# A helical minibinder against the molybdopterin synthase catalytic subunit

A tryptophan on a strand is the landmark of this site on the molybdopterin synthase catalytic subunit from Dictyostelium discoideum. Neighbouring loops add a tyrosine, a proline and a second tryptophan, and a helix presents a methionine among charged side chains. The structures described here were predicted, and every effect on binding came from a model's assessment of the interface, with nothing measured.

Target sequence: MSKESRIFIEISENIIDLNYWYKIVSDDSSGATSSFLGTTRNEFKGKSVERLEYETYEPMAIKEIEKICKTILNGFENDIKKIGIVHRIGNVPVGESSILIVISSGHRKSSLEAVHYAIDTIKSTVPIWKKEFYTDGSENQWKGNCESCHFNNNNHPH

Starting binder, 64 residues: QTLKEQFLKFIEKFIAAGEDEEGEPYRLLAERLKEVKKGLDADFDKAEAQFKAAFHAFFAERRQ

Folding the sequences together gives this model.
Amino acid sequence: MSKESRIFIEISENIIDLNYWYKIVSDDSSGATSSFLGTTRNEFKGKSVERLEYETYEPMAIKEIEKICKTILNGFENDIKKIGIVHRIGNVPVGESSILIVISSGHRKSSLEAVHYAIDTIKSTVPIWKKEFYTDGSENQWKGNCESCHFNNNNHPH
Amino acid sequence: QTLKEQFLKFIEKFIAAGEDEEGEPYRLLAERLKEVKKGLDADFDKAEAQFKAAFHAFFAERRQ
């Protein structure tokens, strides 16, 4: 089975269907499937969040995610079977999920570690941009999707 | 919509973020993307590669 036939990537406005994606990566030789589900929380740095809005340049996002998937398939002693990654764009209210990563493997260590690598690498290399909308009617500027980054401080970067 | 148009709309939002007073962390990224925009019509593949490089450098600086 070629690497392209084991990689499933989607950028979508639709609500993520977990059952669909788990079926997509199912494999009779797989003993484990691991996933990460990124969900819009009701707070960010002391402010009450209503929703997030996501945008991306889809052709580049897909290429970058595909590179991540190929790196994963080349690693983990070839124990990875299939990889599914979906990221939403547009409006993602509190309680809804913006990203699902689902990876099937022969054994649990491979898929657990691959999911961790995938989410960290996506957040640091894939050009997905988000805006936060707060319950008081205020909003933040468009910013990168880096969880460890701070965008509301007027200090100089570094 | 063409790929070039999608790309332009996307990078314009980053440029606008860097021009806001609250957008100091984005300022250097915005300056680099203005140069990417200038070359967009001449070589779209190069413009995409330049955007990726600027984006990755920005996040590397922010993770410190």
């Amino acid at each position: 089975m070629s690497k392209e036939s084991r990689i499933f990537i989607e950028i979508s406005e639709n609500i993520i269907d977990l059952n669909y994606w788990y079926k997509i990566v199912s494999d009779d030789s797989s003993g484990a499937t691991s996933s990460f589900l990124g969900t819009t929380r009701n707070e960010f740095k002391g402010k009450s969040v209503e929703r997030l809005e996501y945008e991306t340049y889809e052709p580049m996002a897909i290429k970058e995610i595909e590179k991540i998937c190929k790196t994963i398939l080349n690693g983990f002693e070839n124990d990875i079977k299939k990889i599914g990654i979906v990221h939403r764009i547009g409006n993602v209210p509190v309680g809804e999920s913006s990203i699902l990563i689902v990876i099937s493997s022969g054994h649990r260590k491979s898929s657990l570690e691959a999911v961790h690598y995938a989410i960290d690498t996506i957040k640091s290399t894939v050009p997905i941009w988000k805006k936060e909308f707060y319950t008081d009617g205020s909003e933040n500027q468009w910013k990168g999707n880096c969880e460890s980054c701070h965008f509301n401080n007027n200090n100089h970067p570094h | 919509q063409t790929l070039k148009e999608q790309f332009l709309k996307f990078i314009e939002k980053f440029i606008a973020a860097g021009e806001d007073e609250e957008g100091e962390p984005y300022r250097l990224l915005a300056e680099r993307l203005k140069e990417v925009k200038k070359g967009l019509d001449a070589d779209f593949d190069k413009a995409e590669a330049q955007f990726k490089a600027a984006f990755h450098a920005f996040f590397a600086e922010r993770r410190q």

In the starting model, the binder's first helix lay against target Tyr57 and the strand tryptophan, Trp129, while its third helix covered target Met60 and Pro127. Each candidate was made from the best variant so far, the working design, and compared with it.

## The first and third helices

Changing binder phenylalanine 14 to tryptophan left the ranking about the same. The phenylalanine, in the first helix, had rested against target Trp129. The larger ring could not be placed reliably, so contacts offered no explanation.

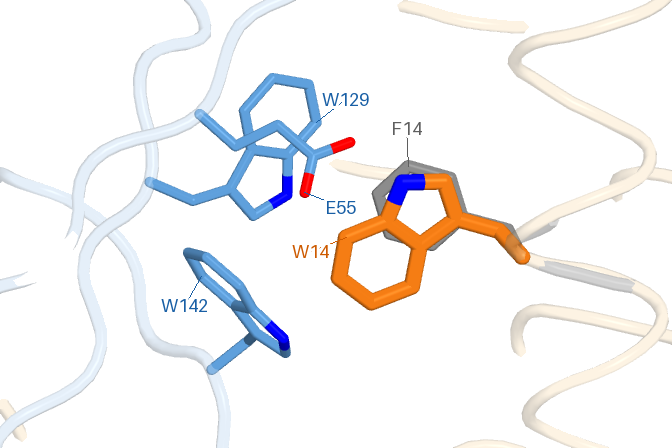
Phenylalanine 14 (gray) to tryptophan (orange), with target Glu55, Trp129 and Trp142 in blue and the old binder laid onto the new pose. Here and below, any dashes link polar atoms that lie close in one sampled model; the discussion ignores those that don't recur across predictions.

Mutating binder phenylalanine 59 to tryptophan also made no appreciable difference. This third-helix residue had touched target Gly144, Cys146 and Cys149, but the new pose was too uncertain to interpret.

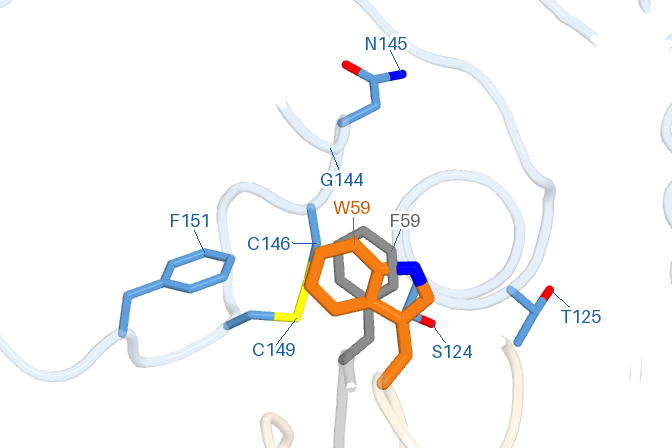
Phenylalanine 59 to tryptophan, with target Gly144, Cys146 and Cys149.

The candidate taking binder lysine 52 to tryptophan ranked level with the start. The lysine had formed a salt bridge with target Glu64 while sitting near the like charge of target Lys67. Tryptophan lay against target Met60 and Lys63 in a shifted pose, so new packing and relief from repulsion may have offset the lost bridge.

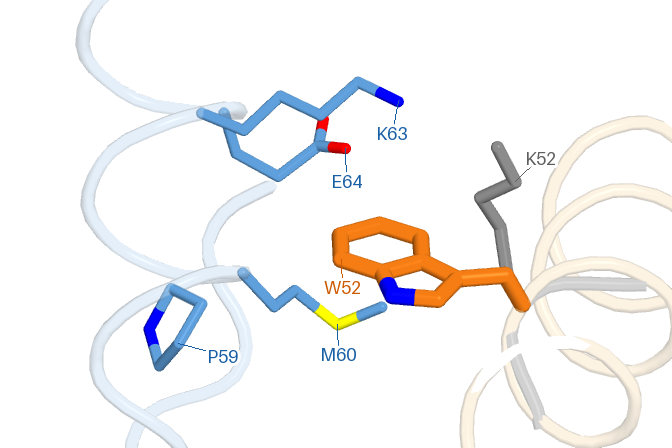
Lysine 52 to tryptophan, with target Met60, Lys63 and Glu64 and the old binder laid onto the new pose.

Changing binder phenylalanine 14 to serine brought a predicted gain and was carried forward. Serine still touched target Trp129 and added a hydrogen bond to it. The pose shifted, bringing binder Leu29 against the same ring and binder Glu21 into a salt bridge with target Lys143, although some third-helix packing was lost. A small polar side chain may have let the binder settle more favorably around the tryptophan.

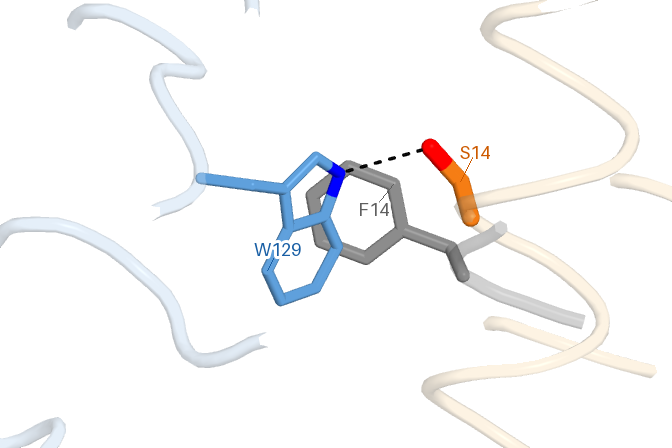
Phenylalanine 14 to serine, with target Trp129.

With binder histidine 56 mutated to tyrosine, the ranking held steady, and histidine stayed. In the working design it made a hydrogen bond to target Glu64. Tyrosine bonded to the same glutamate and packed against it, suggesting that either ring could supply the donor.

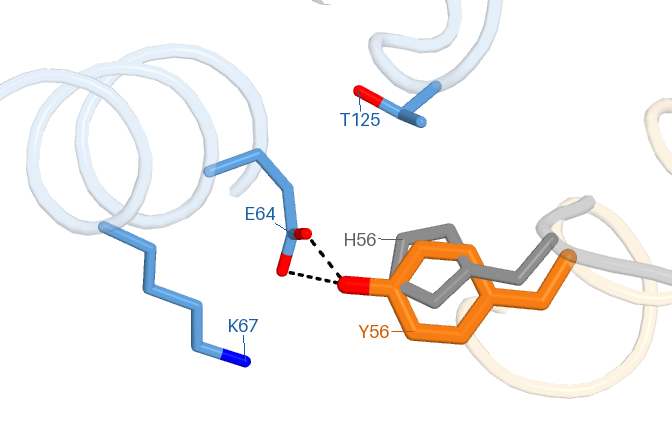
Histidine 56 to tyrosine, with target Glu64, Lys67 and Thr125.

## Around target Tyr57 and the adjoining helix

Mutating binder phenylalanine 10 to serine gave a predicted loss. The ring had spanned target Glu55, Thr56, Tyr57, Pro127 and Trp129, linking separate stretches of the target chain. No dependable pose emerged for serine, but it was probably too small to cover that surface.

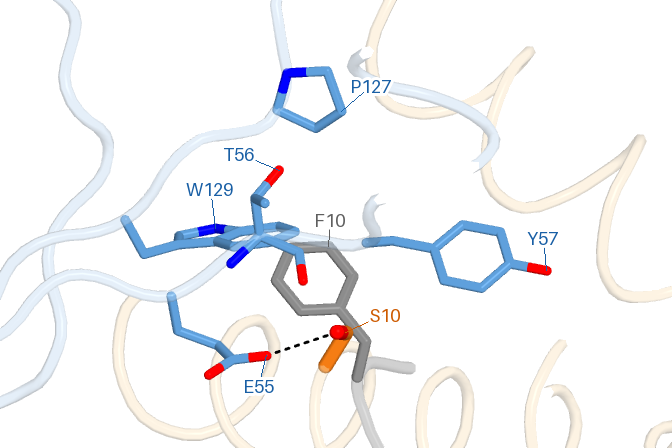
Phenylalanine 10 to serine, with target Tyr57, Pro127 and Trp129.

Changing binder glutamine 6 to arginine was roughly neutral and was not kept. Packing against target Tyr57 gave way to a salt bridge with target Glu58. Elsewhere the bridge from binder Glu21 to target Lys143 disappeared, which may have cancelled any benefit.

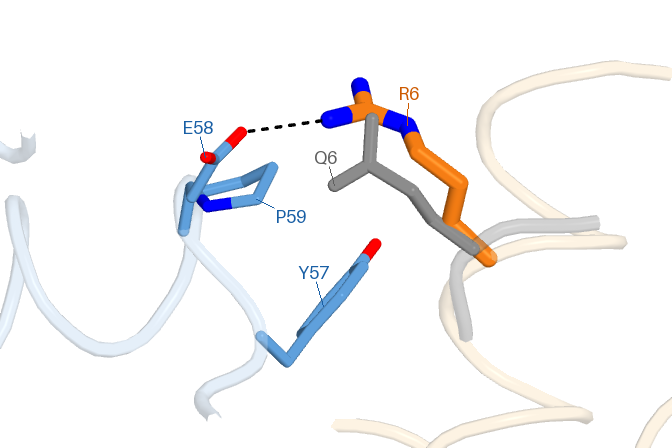
Glutamine 6 to arginine, with target Tyr57, Glu58 and Pro59.

The candidate taking binder lysine 52 to glutamate ranked higher and became the working design. The side chain stayed against target Met60, but its salt bridge moved from target Glu64 to Lys63. Each version had a like charge nearby on the target: Lys67 for lysine, Glu64 for glutamate. The advantage therefore probably lay in the geometry of the pairing, perhaps helped by new contact between binder Phe55 and target Met60.

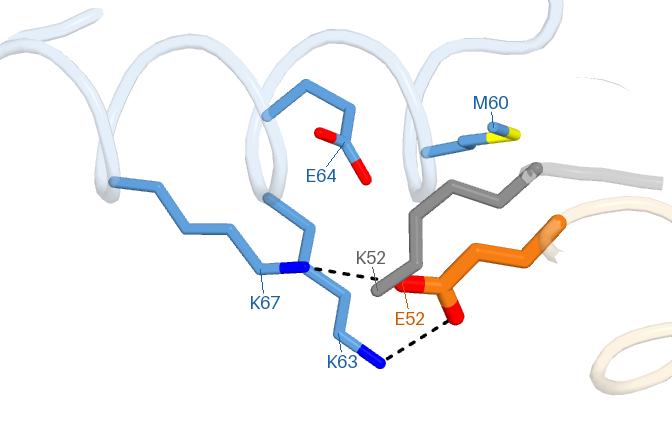
Lysine 52 to glutamate, with target Met60, Lys63, Glu64 and Lys67.

## The surface around target Trp129

Changing binder serine 14 to leucine produced a predicted loss, so serine remained. Leucine touched target Trp129 but could not hydrogen-bond to it. The pose moved, and the first helix lost contact with target Gln141 and Trp142. Together with the aromatic variants, this suggested that hydrophobic bulk suited the position less than a small polar group.

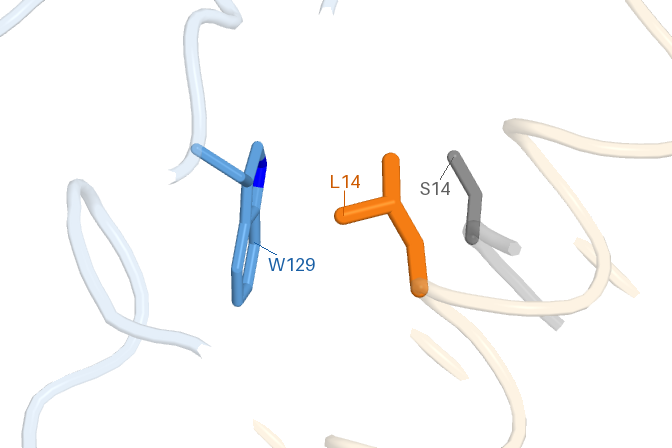
Serine 14 to leucine, with target Trp129.

With binder phenylalanine 10 mutated to tyrosine, the design ranked lower. Tyrosine kept most of the packing and made hydrogen bonds to target Trp129 and the backbone of target Pro127, yet the first helix again lost contact with target Gln141 and Trp142. Accommodating the hydroxyl and stripping it of water may have cost more than those bonds returned.

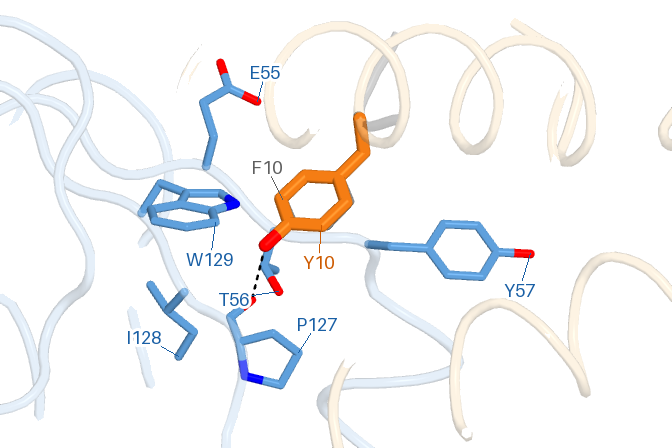
Phenylalanine 10 to tyrosine, with target Tyr57, Pro127 and Trp129.

Mutating binder phenylalanine 55 to glutamate caused a large predicted loss. From the third helix, the ring had reached target Met60, Pro127 and Trp129. The glutamate variant had no trustworthy pose, but a carboxylate would plausibly fare badly on this largely nonpolar patch.

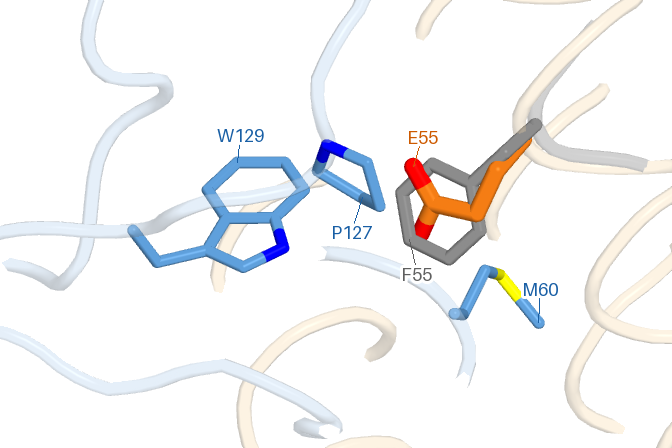
Phenylalanine 55 to glutamate, with target Met60, Pro127 and Trp129.

Changing binder lysine 13 to isoleucine yielded a large predicted gain and entered the working design. Lysine had lain against target Glu55 and Trp142, forming a salt bridge with the glutamate. Isoleucine kept both neighbours and also reached target Trp129, while binder Lys9 took over the bridge. The binder thus appeared to gain hydrophobic contact with the tryptophans without giving up the charge pair.

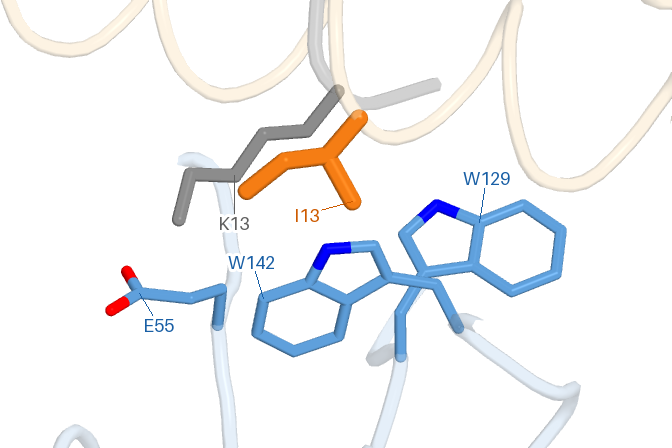
Lysine 13 to isoleucine, with target Glu55, Trp129 and Trp142.

The candidate taking binder isoleucine 13 to leucine ranked about equal, and isoleucine was retained. Leucine touched target Glu55 and Trp142 but missed Trp129. Aliphatic character therefore seemed to matter more here than that particular contact.

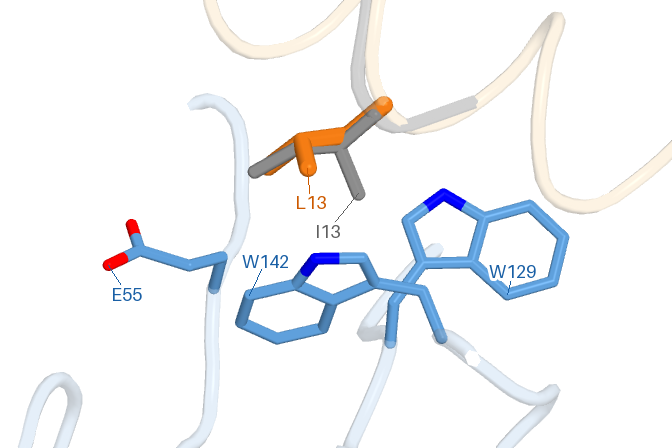
Isoleucine 13 to leucine, with target Glu55, Trp129 and Trp142.

## The third helix and the edges of the site

Mutating binder arginine 62 to alanine had no clear effect and was not adopted. Arginine had only grazed target Cys146, Cys149, His150 and Asn152. Alanine sat against target Cys149 and Phe151 and made a backbone-to-backbone hydrogen bond with target His150, a link that needed no long side chain.

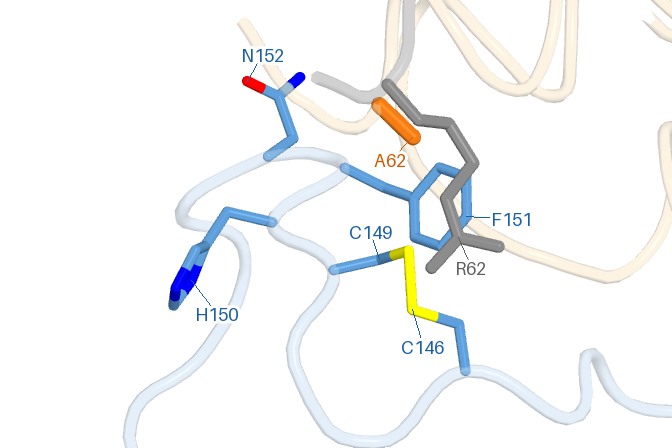
Arginine 62 to alanine, with target Cys149, His150 and Phe151.

With binder histidine 56 changed to asparagine, the candidate ranked far lower. The hydrogen bond to target Glu64 vanished, and asparagine merely brushed that residue and target Met60. Since tyrosine had preserved both bond and ranking, the shorter asparagine probably lacked the necessary reach.

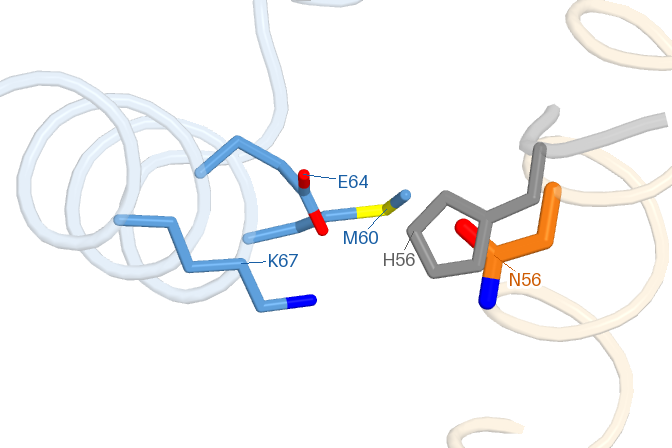
Histidine 56 to asparagine, with target Met60, Glu64 and Lys67.

One candidate combined binder phenylalanine 7 to leucine, glutamate 21 to asparagine and arginine 63 to glutamine; it ranked higher, and all three were carried forward. Leucine packed against target Tyr57, as phenylalanine had. Binder Asn21, in a loop, made a hydrogen bond to the backbone of target Trp142, which glutamate had only skimmed. Binder position 63 stayed in marginal contact with target Ser124. Elsewhere binder Phe58 met target Trp129, while binder Leu3 left target Tyr57 and Pro59. No mutation was tested alone, so the predicted gain belonged to the set.

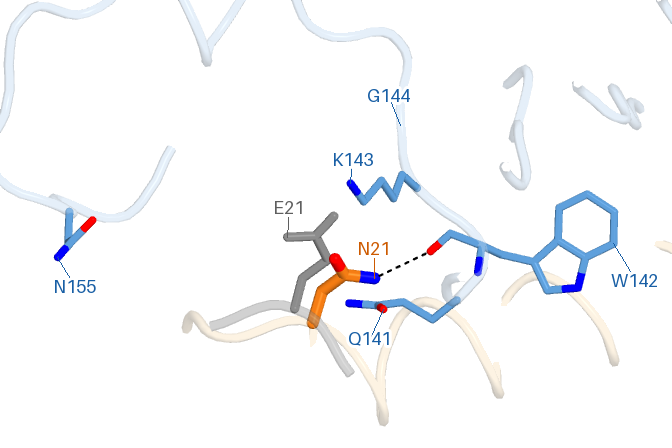
Glutamate 21 to asparagine, with target Gln141, Trp142 and Lys143.

Changing binder arginine 62 to leucine left the ranking essentially unchanged, so arginine stayed. By now it formed a salt bridge with target Glu147. Leucine traded that for packing against target Cys149 and Phe151 and a backbone hydrogen bond to target His150. Like the alanine result, this pointed to a tolerant position.

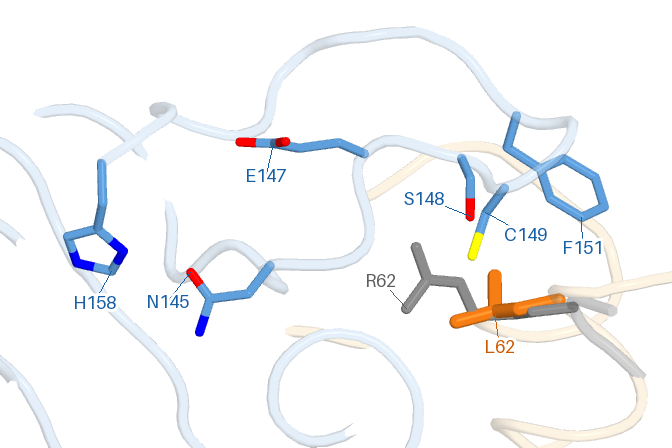
Arginine 62 to leucine, with target Glu147, Cys149 and Phe151.

Mutating binder phenylalanine 55 to leucine led to a slight predicted loss. Leucine still covered target Met60 and Pro127 but fell short of Trp129. Set beside the glutamate result, this suggested that nonpolar character mattered most, with the ring's reach adding a little.

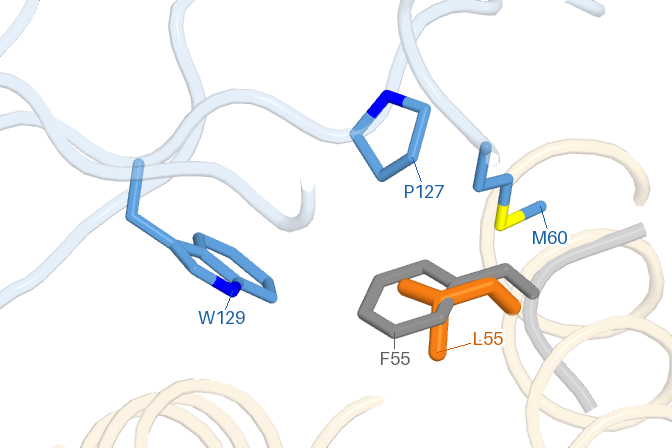
Phenylalanine 55 to leucine, with target Met60, Pro127 and Trp129.

The candidate taking binder leucine 7 to isoleucine ranked alongside the working design and did not replace it. Both isomers rested against target Tyr57, which seemed indifferent to where the side chain branched.

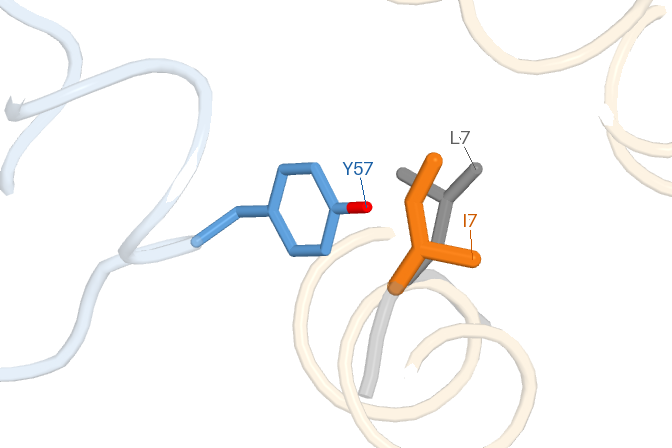
Leucine 7 to isoleucine, with target Tyr57.

## The whole interface

The best design overall carried Leu7, Ile13, Ser14, Asn21, Glu52 and Gln63. It ranked far higher than the start, and its interface was predicted with confidence.

Final binder: QTLKEQLLKFIEISIAAGEDNEGEPYRLLAERLKEVKKGLDADFDKAEAQFEAAFHAFFAERQQ

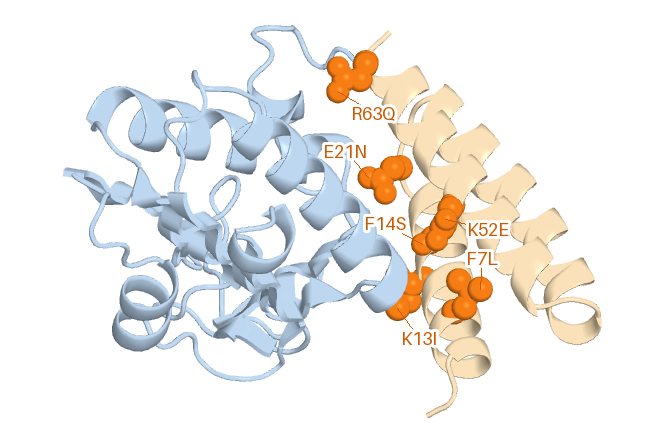
The final complex, with the target pale blue, the binder pale orange and the side chains that differ from the start as orange spheres.

The predictions favored a binder that surrounded target Trp129 and extended nonpolar packing across target Tyr57, Pro127 and Met60. Phenylalanines at binder positions 10 and 55 carried that packing, supported by an aliphatic residue at 13 and a small hydrogen-bonding residue at 14. Facing the target helix, the preferred binder residues were glutamate at 52, paired with target Lys63, and a donor at 56 long enough to reach target Glu64, either histidine or tyrosine. Binder Leu7, Asn21 and Gln63 were favored as a group; position 7 also accepted isoleucine, and 62 tolerated quite different side chains.

On the binder, the predictions argued against serine or tyrosine at 10, hydrophobic bulk at 14 and lysine at 13. Leucine at 55 carried a slight penalty, while the largest predicted losses came from a negative charge at 55 and a short amide at 56.